# Variants of a minibinder against a penicillinase repressor family protein

Target, a penicillinase repressor family protein from Actinomycetes: MTSARSPQRTTTPEPASGFPTADDSTESDESLRESVQKISIGLYAFLASTRRLGERPNARMDISQSEMEVLHFISTHPGCGVSDIARLRFLRPSNVSATVRRLLDNGLIERENNAKDRRAQNLYVSSDGETLLEQLIDHWGALVYEIVRTMSQKDVRALIKALPSLLKLAEHSESYVEEHQRRQEPF

Starting design, an 88-residue minibinder: MSRAERRREREERRREYREEVRRFYPIAVRLLDEALRLLDEIEESGGGEGSAEKLFEVGKILFYVMYQLPLFLQELHMMIMEEIAENQ

Modelled complex:
Amino acid sequence: MTSARSPQRTTTPEPASGFPTADDSTESDESLRESVQKISIGLYAFLASTRRLGERPNARMDISQSEMEVLHFISTHPGCGVSDIARLRFLRPSNVSATVRRLLDNGLIERENNAKDRRAQNLYVSSDGETLLEQLIDHWGALVYEIVRTMSQKDVRALIKALPSLLKLAEHSESYVEEHQRRQEPF
Amino acid sequence: MSRAERRREREERRREYREEVRRFYPIAVRLLDEALRLLDEIEESGGGEGSAEKLFEVGKILFYVMYQLPLFLQELHMMIMEEIAENQ
């Protein structure tokens, strides 16, 4: 077999069973949109269920959703500042500042000044804050445990195995959309 | 704010989210592999002593990973809805 049979083959990737064409590219984009639409419906339902799942433990511990989110962010990013939290959690800086002030007033986080930059303030979870996070994780874990033990082990394993793929889907989908928006430019 | 400025802000936010996902992914994989090992131990013991505690640990791992997902997947959902609207 030689390239003389199809000169345009040299300009496209060669798949195992056929040659890509403009029609193949269009079908791939439409198939992706259909798949993404189905995933969007499922993700919306999942997000709604996840929010309802979290409301009960937070109320028991007398902590707001915003306070828990900020506290958890600081625990996973020790030394962060208000601007880091606002940027990476899509929160308004004024709301983050208010939440940080409440957490400081309640003794759940601590602030240390940067000796080289007095305007930089580094936030850390206090021992009381770590205790509260452990209690929140235990309460939420207990809720998830009660749900999981009503499911088949097969379904629980399938869920666990799927979670890393959802993270990869999120990463790849953002890269794909950025690339295709750039090619279409007019937006 | 101009259209170009809004586009740049969206692109920067999306880049920051990709970086967060890349940072979180190996942590999530290790935790989820541990959850699978705990399930294996429960099965091997036939639900014996310590199985409830192991399943409780599985629940904590699932909560921790699932709690992070809505933030990352919310951006994917918004991109999907924008694509659908643009193709109407």

The site was mostly helical. On the target, a hydrophobic stretch including Val144, Tyr145, Ile160, Leu163 and Leu167 was bordered by charged residues such as Asp138, Arg157 and Glu174. Another patch comprised Arg87, Leu88 and Arg89 with the loop residues His77 and Phe90. The binder met these surfaces with two helices. All complexes were modeled, so the structures and binding outcomes described here were predictions rather than measurements.

Each mutant was made from the current lead, initially the starting design, and compared with it. Its mutations were carried forward only if it came out ahead.

## The binder's tail and first helix

Asn87Asp placed a negative charge near the end of the binder's second helix, where the asparagine had no stable contact with the target. The mutant came out level in the prediction. The aspartate found no lasting partner either, which probably explained the lack of effect.

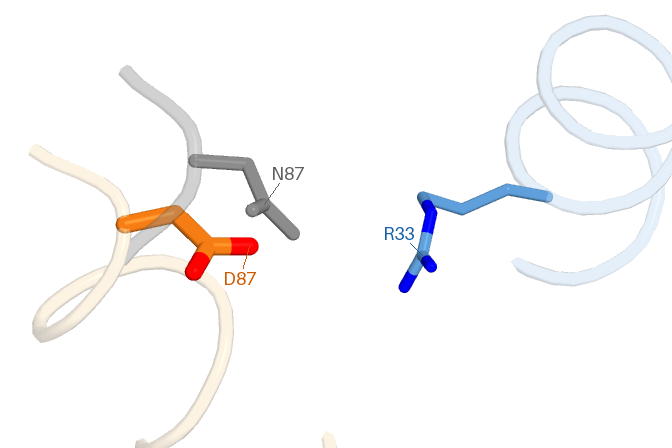
Asn87Asp is shown with target Arg33, with the old side chain in gray, the new one in orange and the target in blue. The close-ups each come from a single predicted structure, whose polar contacts are dashed; the text follows the consensus of the predictions, so the two can differ.

Glu20Gln removed the charge from a first-helix residue that hydrogen-bonded to target His77. This mutant fell behind in the prediction. The glutamine only grazed target His77 and Leu88, suggesting that a neutral amide could not stand in for the carboxylate despite its similar size.

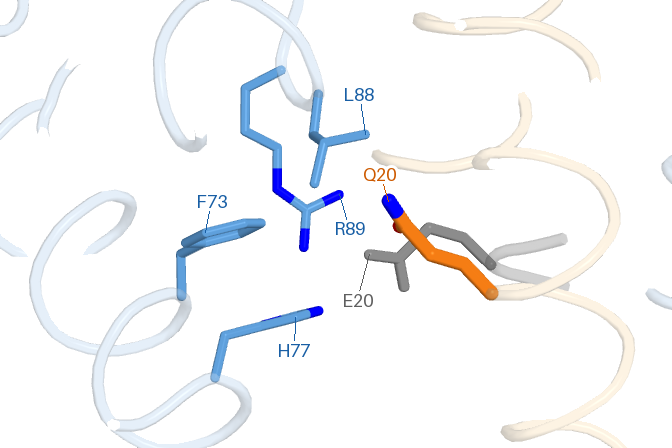
Glu20Gln is shown with target Phe73, His77, Leu88 and Arg89.

Tyr17Trp enlarged a first-helix aromatic residue that rested against target Phe90. The prediction put the mutant ahead, and it became the current lead. The tryptophan lay against a different surface, target Ala170, Glu171 and Glu174. Salt bridges also appeared from binder Arg14 and Arg18 to target Glu174, and from binder Glu75 to target Arg89. The broader indole ring may have covered this target helix well and helped align the surrounding charges.

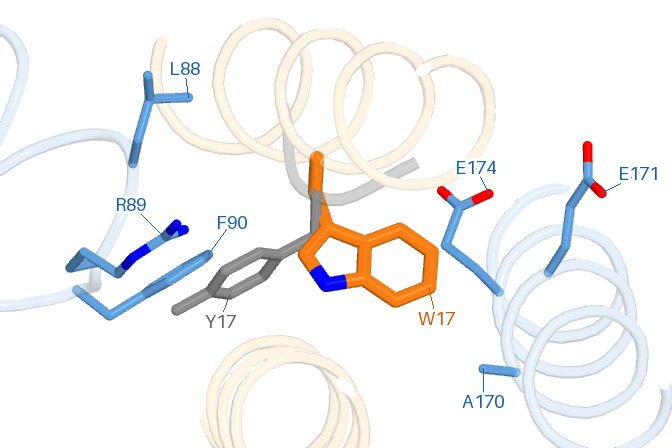
Tyr17Trp is shown with target Leu88, Arg89, Phe90, Ala170, Glu171 and Glu174.

## The middle of the interface and target His77

Leu32Phe and Tyr67Gln were introduced together. Binder Leu32, in the first helix, sat against target Ile160, Leu163 and Pro164, while Tyr67, in the second, touched target Met68. The pair came out far behind in the prediction. The binder could not be placed reliably on the target, so no new contacts could be read, and this mutant alone could not show which mutation was responsible.

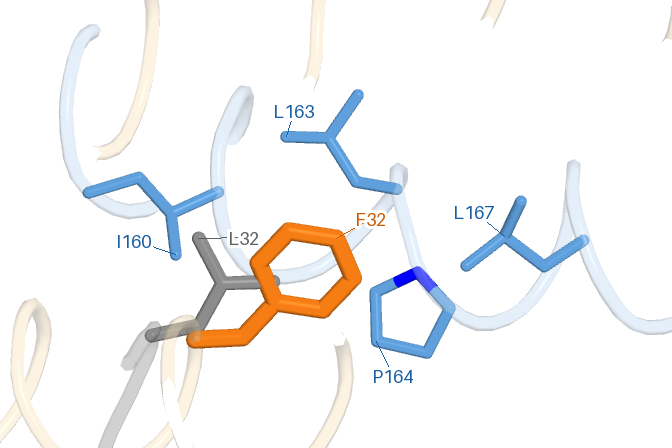
Leu32Phe is shown with target Ile160, Leu163, Pro164 and Leu167.

Gly59Ser added a small side chain to the second helix, where the glycine made only faint contact with target Gly141, Val144 and Tyr145. It came out ahead in the prediction and joined Trp17 in the current lead. The serine fitted against target Val144 and Tyr145, while binder Leu62 exchanged its contact with target Val144 for one with Leu159. Serine plausibly filled a small gap, and replacing a flexible glycine may also have steadied the helix.

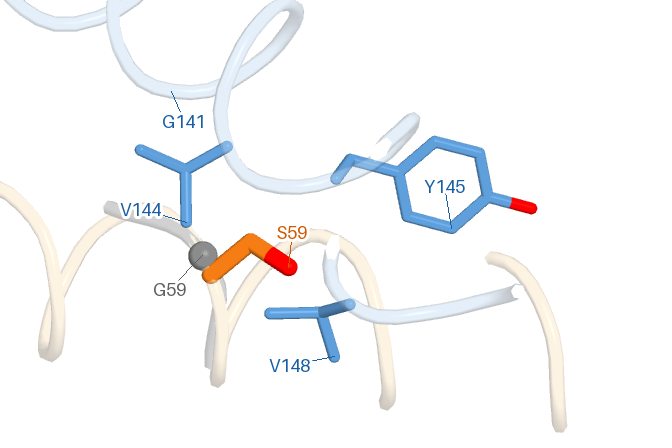
Gly59Ser is shown with target Gly141, Val144, Tyr145 and Val148.

Glu20Thr shortened the glutamate that, in the current lead, both leaned on target His77 and hydrogen-bonded to it. In the prediction, the mutant finished behind. Threonine kept the hydrogen bond but lost the packing, so that bond alone was evidently insufficient. Both replacements at this position had removed a negative charge, which may have been useful near target Arg89.

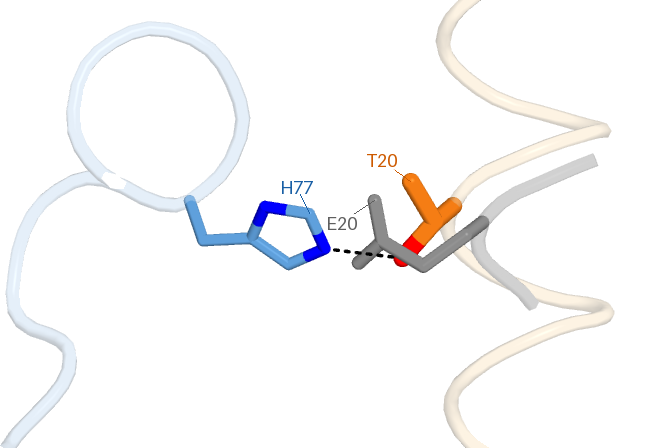
Glu20Thr is shown with target His77.

## The second helix beside target Arg89 and Phe90

Gln74Glu and Glu75Thr altered adjacent binder residues. Gln74 brushed target Tyr44, whereas Glu75 formed a salt bridge with target Arg89 and touched Phe90. The prediction left this mutant even with the current lead. Glu74 paired with target Arg51, and Thr75 hydrogen-bonded to target Arg89 and the Leu88 backbone while staying against Phe90. The new polar contacts may simply have offset the lost salt bridge.

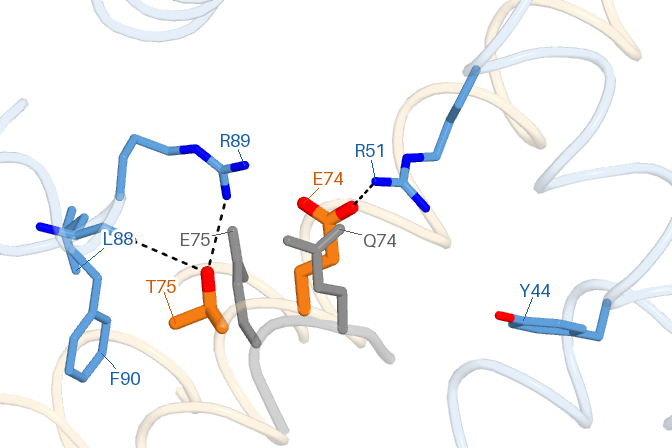
Gln74Glu and Glu75Thr are shown with target Tyr44, Arg51, Leu88, Arg89 and Phe90.

Glu75Thr was next combined with His77Phe, at a binder histidine that had no persistent target contact. This pair also came out level in the prediction. Thr75 again reached the target's Leu88 backbone and Phe90, while binder Phe77 remained without a steady partner. Binder Glu20 took up a salt bridge with target Arg89, perhaps compensating for the one lost at position 75.

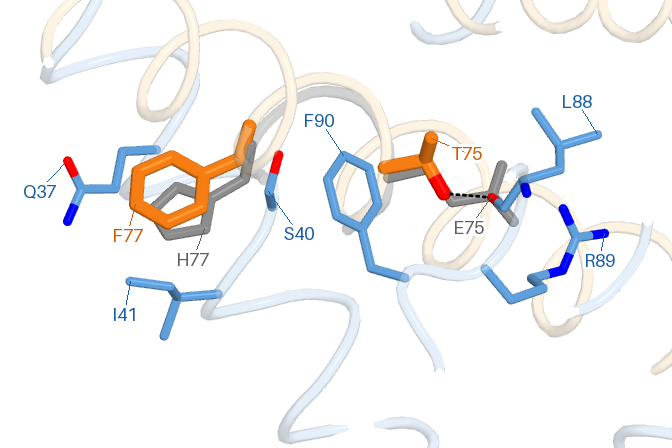
Glu75Thr and His77Phe are shown with target Gln37, Ser40, Ile41, Leu88, Arg89 and Phe90.

Glu75Ile replaced the same salt-bridging glutamate with a hydrophobic residue. The mutant was neither ahead nor behind in the prediction. Isoleucine lay against target Arg89 and Phe90, and binder Glu20 again paired with Arg89. Position 75 thus appeared to tolerate varied chemistry, with every variant retaining the Phe90 contact.

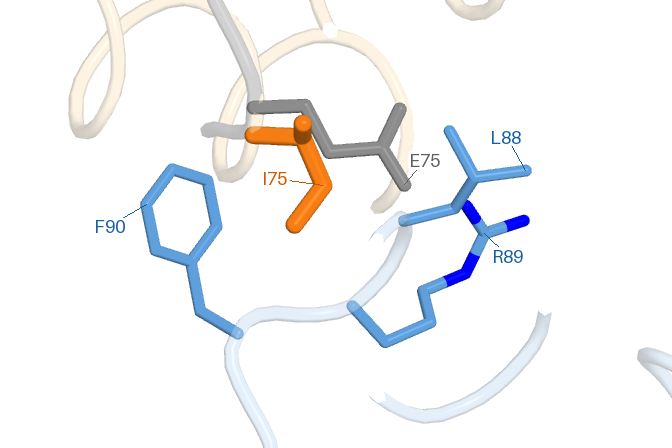
Glu75Ile is shown with target Leu88, Arg89 and Phe90.

## Along the target's hydrophobic stretch

Leu62Tyr and Ile80Tyr put two aromatic rings on the second helix, where Leu62 contacted target Leu159 and Ile160, and Ile80 contacted target Val177. Together they came out behind in the prediction. Both tyrosines kept those partners and Tyr62 added target Leu163, but binder Met66 lost Leu163 and binder Leu36 lost target Arg157. Extra bulk at position 62 may have disturbed nearby packing, although neither mutation was tested alone.

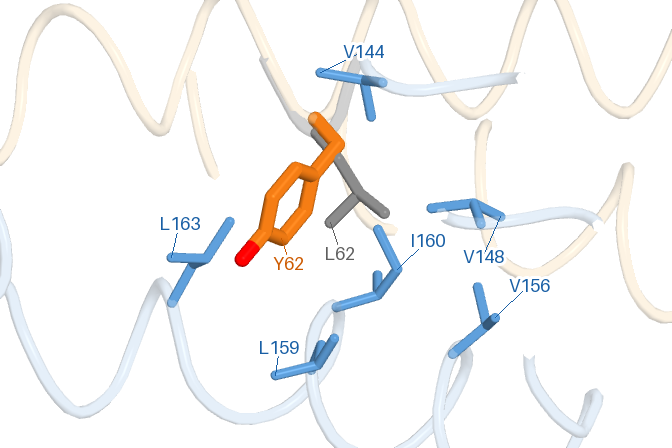
Leu62Tyr is shown with target Val144, Val148, Val156, Leu159, Ile160 and Leu163.

Leu73His introduced a polar ring where a second-helix leucine touched target Ala170. The predicted standing was essentially unchanged. The histidine contacted target Leu43, Leu169 and Ala170, and formed backbone-mediated hydrogen bonds with target Ser40 and Leu166. The cost of burying a polar group may have cancelled these additions.

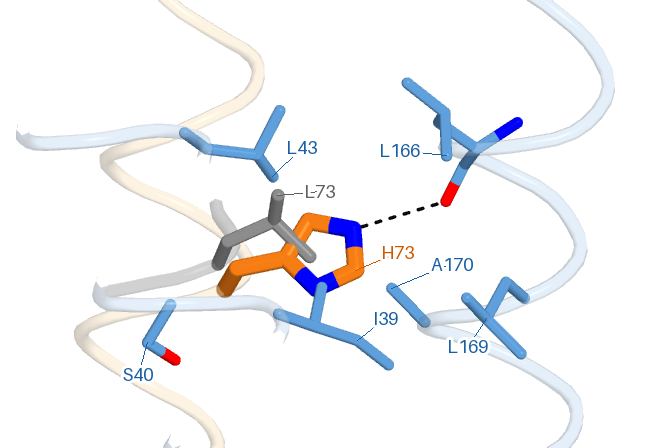
Leu73His is shown with target Ile39, Ser40, Leu43, Leu166, Leu169 and Ala170.

Leu32Phe was then made alone, at the leucine seated on target Ile160, Leu163 and Pro164. It landed far behind in the prediction. Phenylalanine touched the same residues, so its contacts did not explain the size of the loss, though the larger, rigid ring may have fitted poorly in a space suited to leucine. This mutation could have accounted for the earlier result with Tyr67Gln, whose own effect remained unknown.

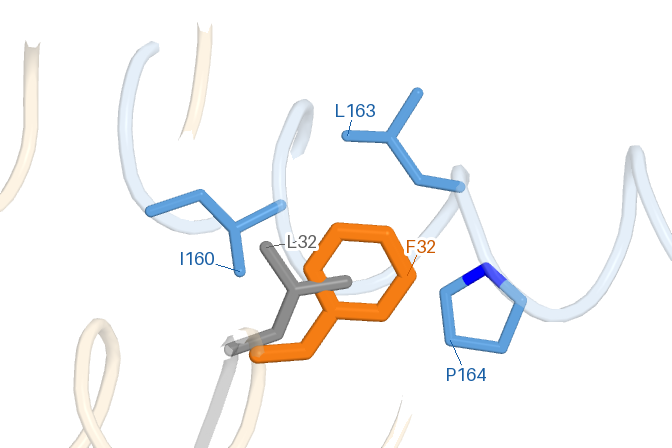
Leu32Phe is shown with target Ile160, Leu163 and Pro164.

Ala52Asp added a charge early in the second helix, where the alanine scarcely reached target Tyr145. Mutant and current lead came out about even in the prediction. The aspartate was just as marginal a contact and probably remained exposed to solvent.

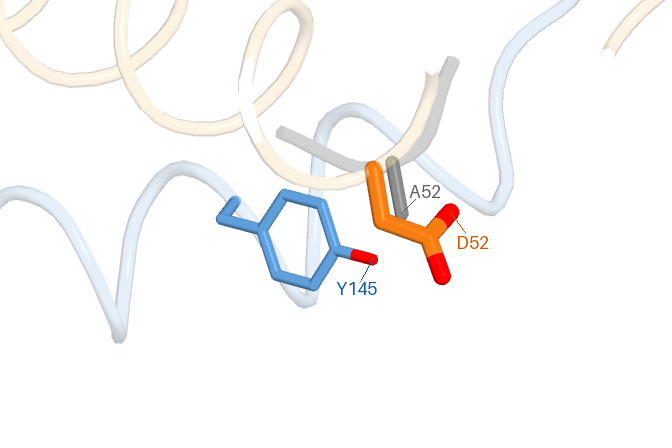
Ala52Asp is shown with target Tyr145.

## Target Phe90 and the surrounding helices

Met79Leu exchanged one hydrophobic side chain for another at a second-helix position touching target Phe90. It drew level in the prediction. Leucine preserved that contact and seemed to serve about as well as methionine.

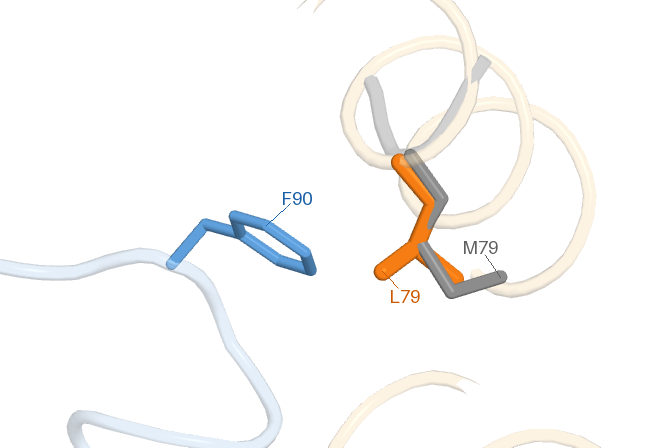
Met79Leu is shown with target Phe90.

Glu9Ser and Arg14Asn removed opposite charges from the first helix. Glu9 had no regular target partner, while Arg14 formed a salt bridge with target Glu178. The prediction placed this mutant alongside the current lead. Ser9 remained free, Asn14 touched target Glu174 and hydrogen-bonded to Gln181, and binder Arg10 paired with target Glu185. Binder Trp17, however, lost target Ala170 and Glu171, so gains and losses may have balanced.

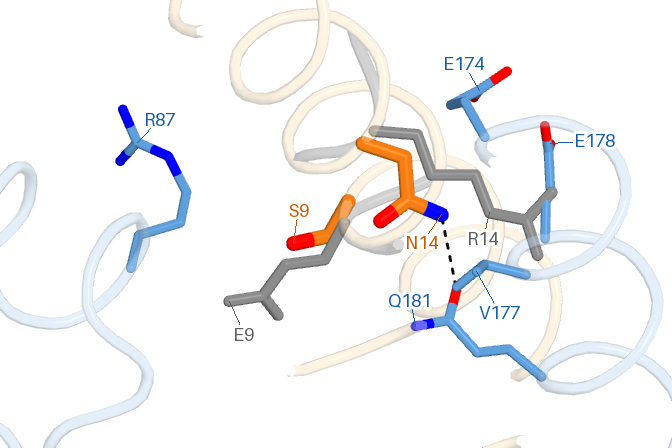
Glu9Ser and Arg14Asn are shown with target Arg87, Glu174, Val177, Glu178 and Gln181.

Pro70Lys was paired with Glu75Thr in the second helix. Pro70 rested on target Leu47, and Glu75 engaged target Arg89 and Phe90. The mutant came out ahead in the prediction, and both mutations were kept. Lys70 retained the Leu47 contact, Thr75 hydrogen-bonded to the target's Leu88 backbone and touched Phe90, binder Glu20 paired with target Arg89, and binder Leu69 gained target Leu43. Lys70 also lay near the like charge of target Arg51, so its contacts offered no clear explanation. Removing a proline may have regularized the helix, which would fit the level results of the other Thr75 mutants, but neither mutation was isolated.

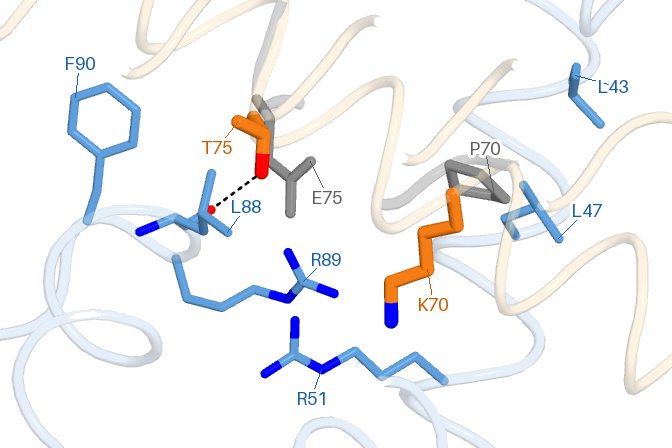
Pro70Lys and Glu75Thr are shown with target Leu43, Leu47, Arg51, Leu88, Arg89 and Phe90.

## The interface as a whole

The best design carried Tyr17Trp, Gly59Ser, Pro70Lys and Glu75Thr, and came out far ahead of the starting design in the prediction.

Final sequence: MSRAERRREREERRREWREEVRRFYPIAVRLLDEALRLLDEIEESGGGEGSAEKLFEVSKILFYVMYQLKLFLQTLHMMIMEEIAENQ

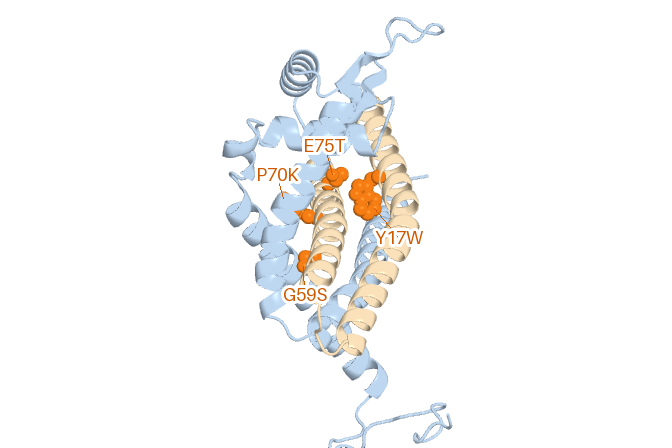
The final complex is shown with the target in pale blue, the binder in pale orange and the side chains that differ from the start as orange spheres.

The predictions favored a closely fitted hydrophobic center, with binder Leu32, Leu36, Leu62 and Leu69 along the target stretch from Leu159 to Leu167. They preferred tryptophan at binder position 17, against target Ala170, Glu171 and Glu174, and serine over glycine at 59, against target Val144 and Tyr145. They also favored glutamate at 20, near target His77 and Arg89, and Lys70 together with Thr75. Complementary charges bordered the modeled interface, with binder Arg14, Arg18 and Arg22 facing target glutamates, and binder Asp40 and Glu43 facing target Arg157, although most of these were never varied.

Binder positions 52, 73, 75, 79 and 87 tolerated the single mutations tried, and additional contacts did not by themselves improve predicted binding. The changes to avoid, according to the predictions, were a neutral residue at 20, the tyrosine pair at 62 and 80, and above all phenylalanine at 32.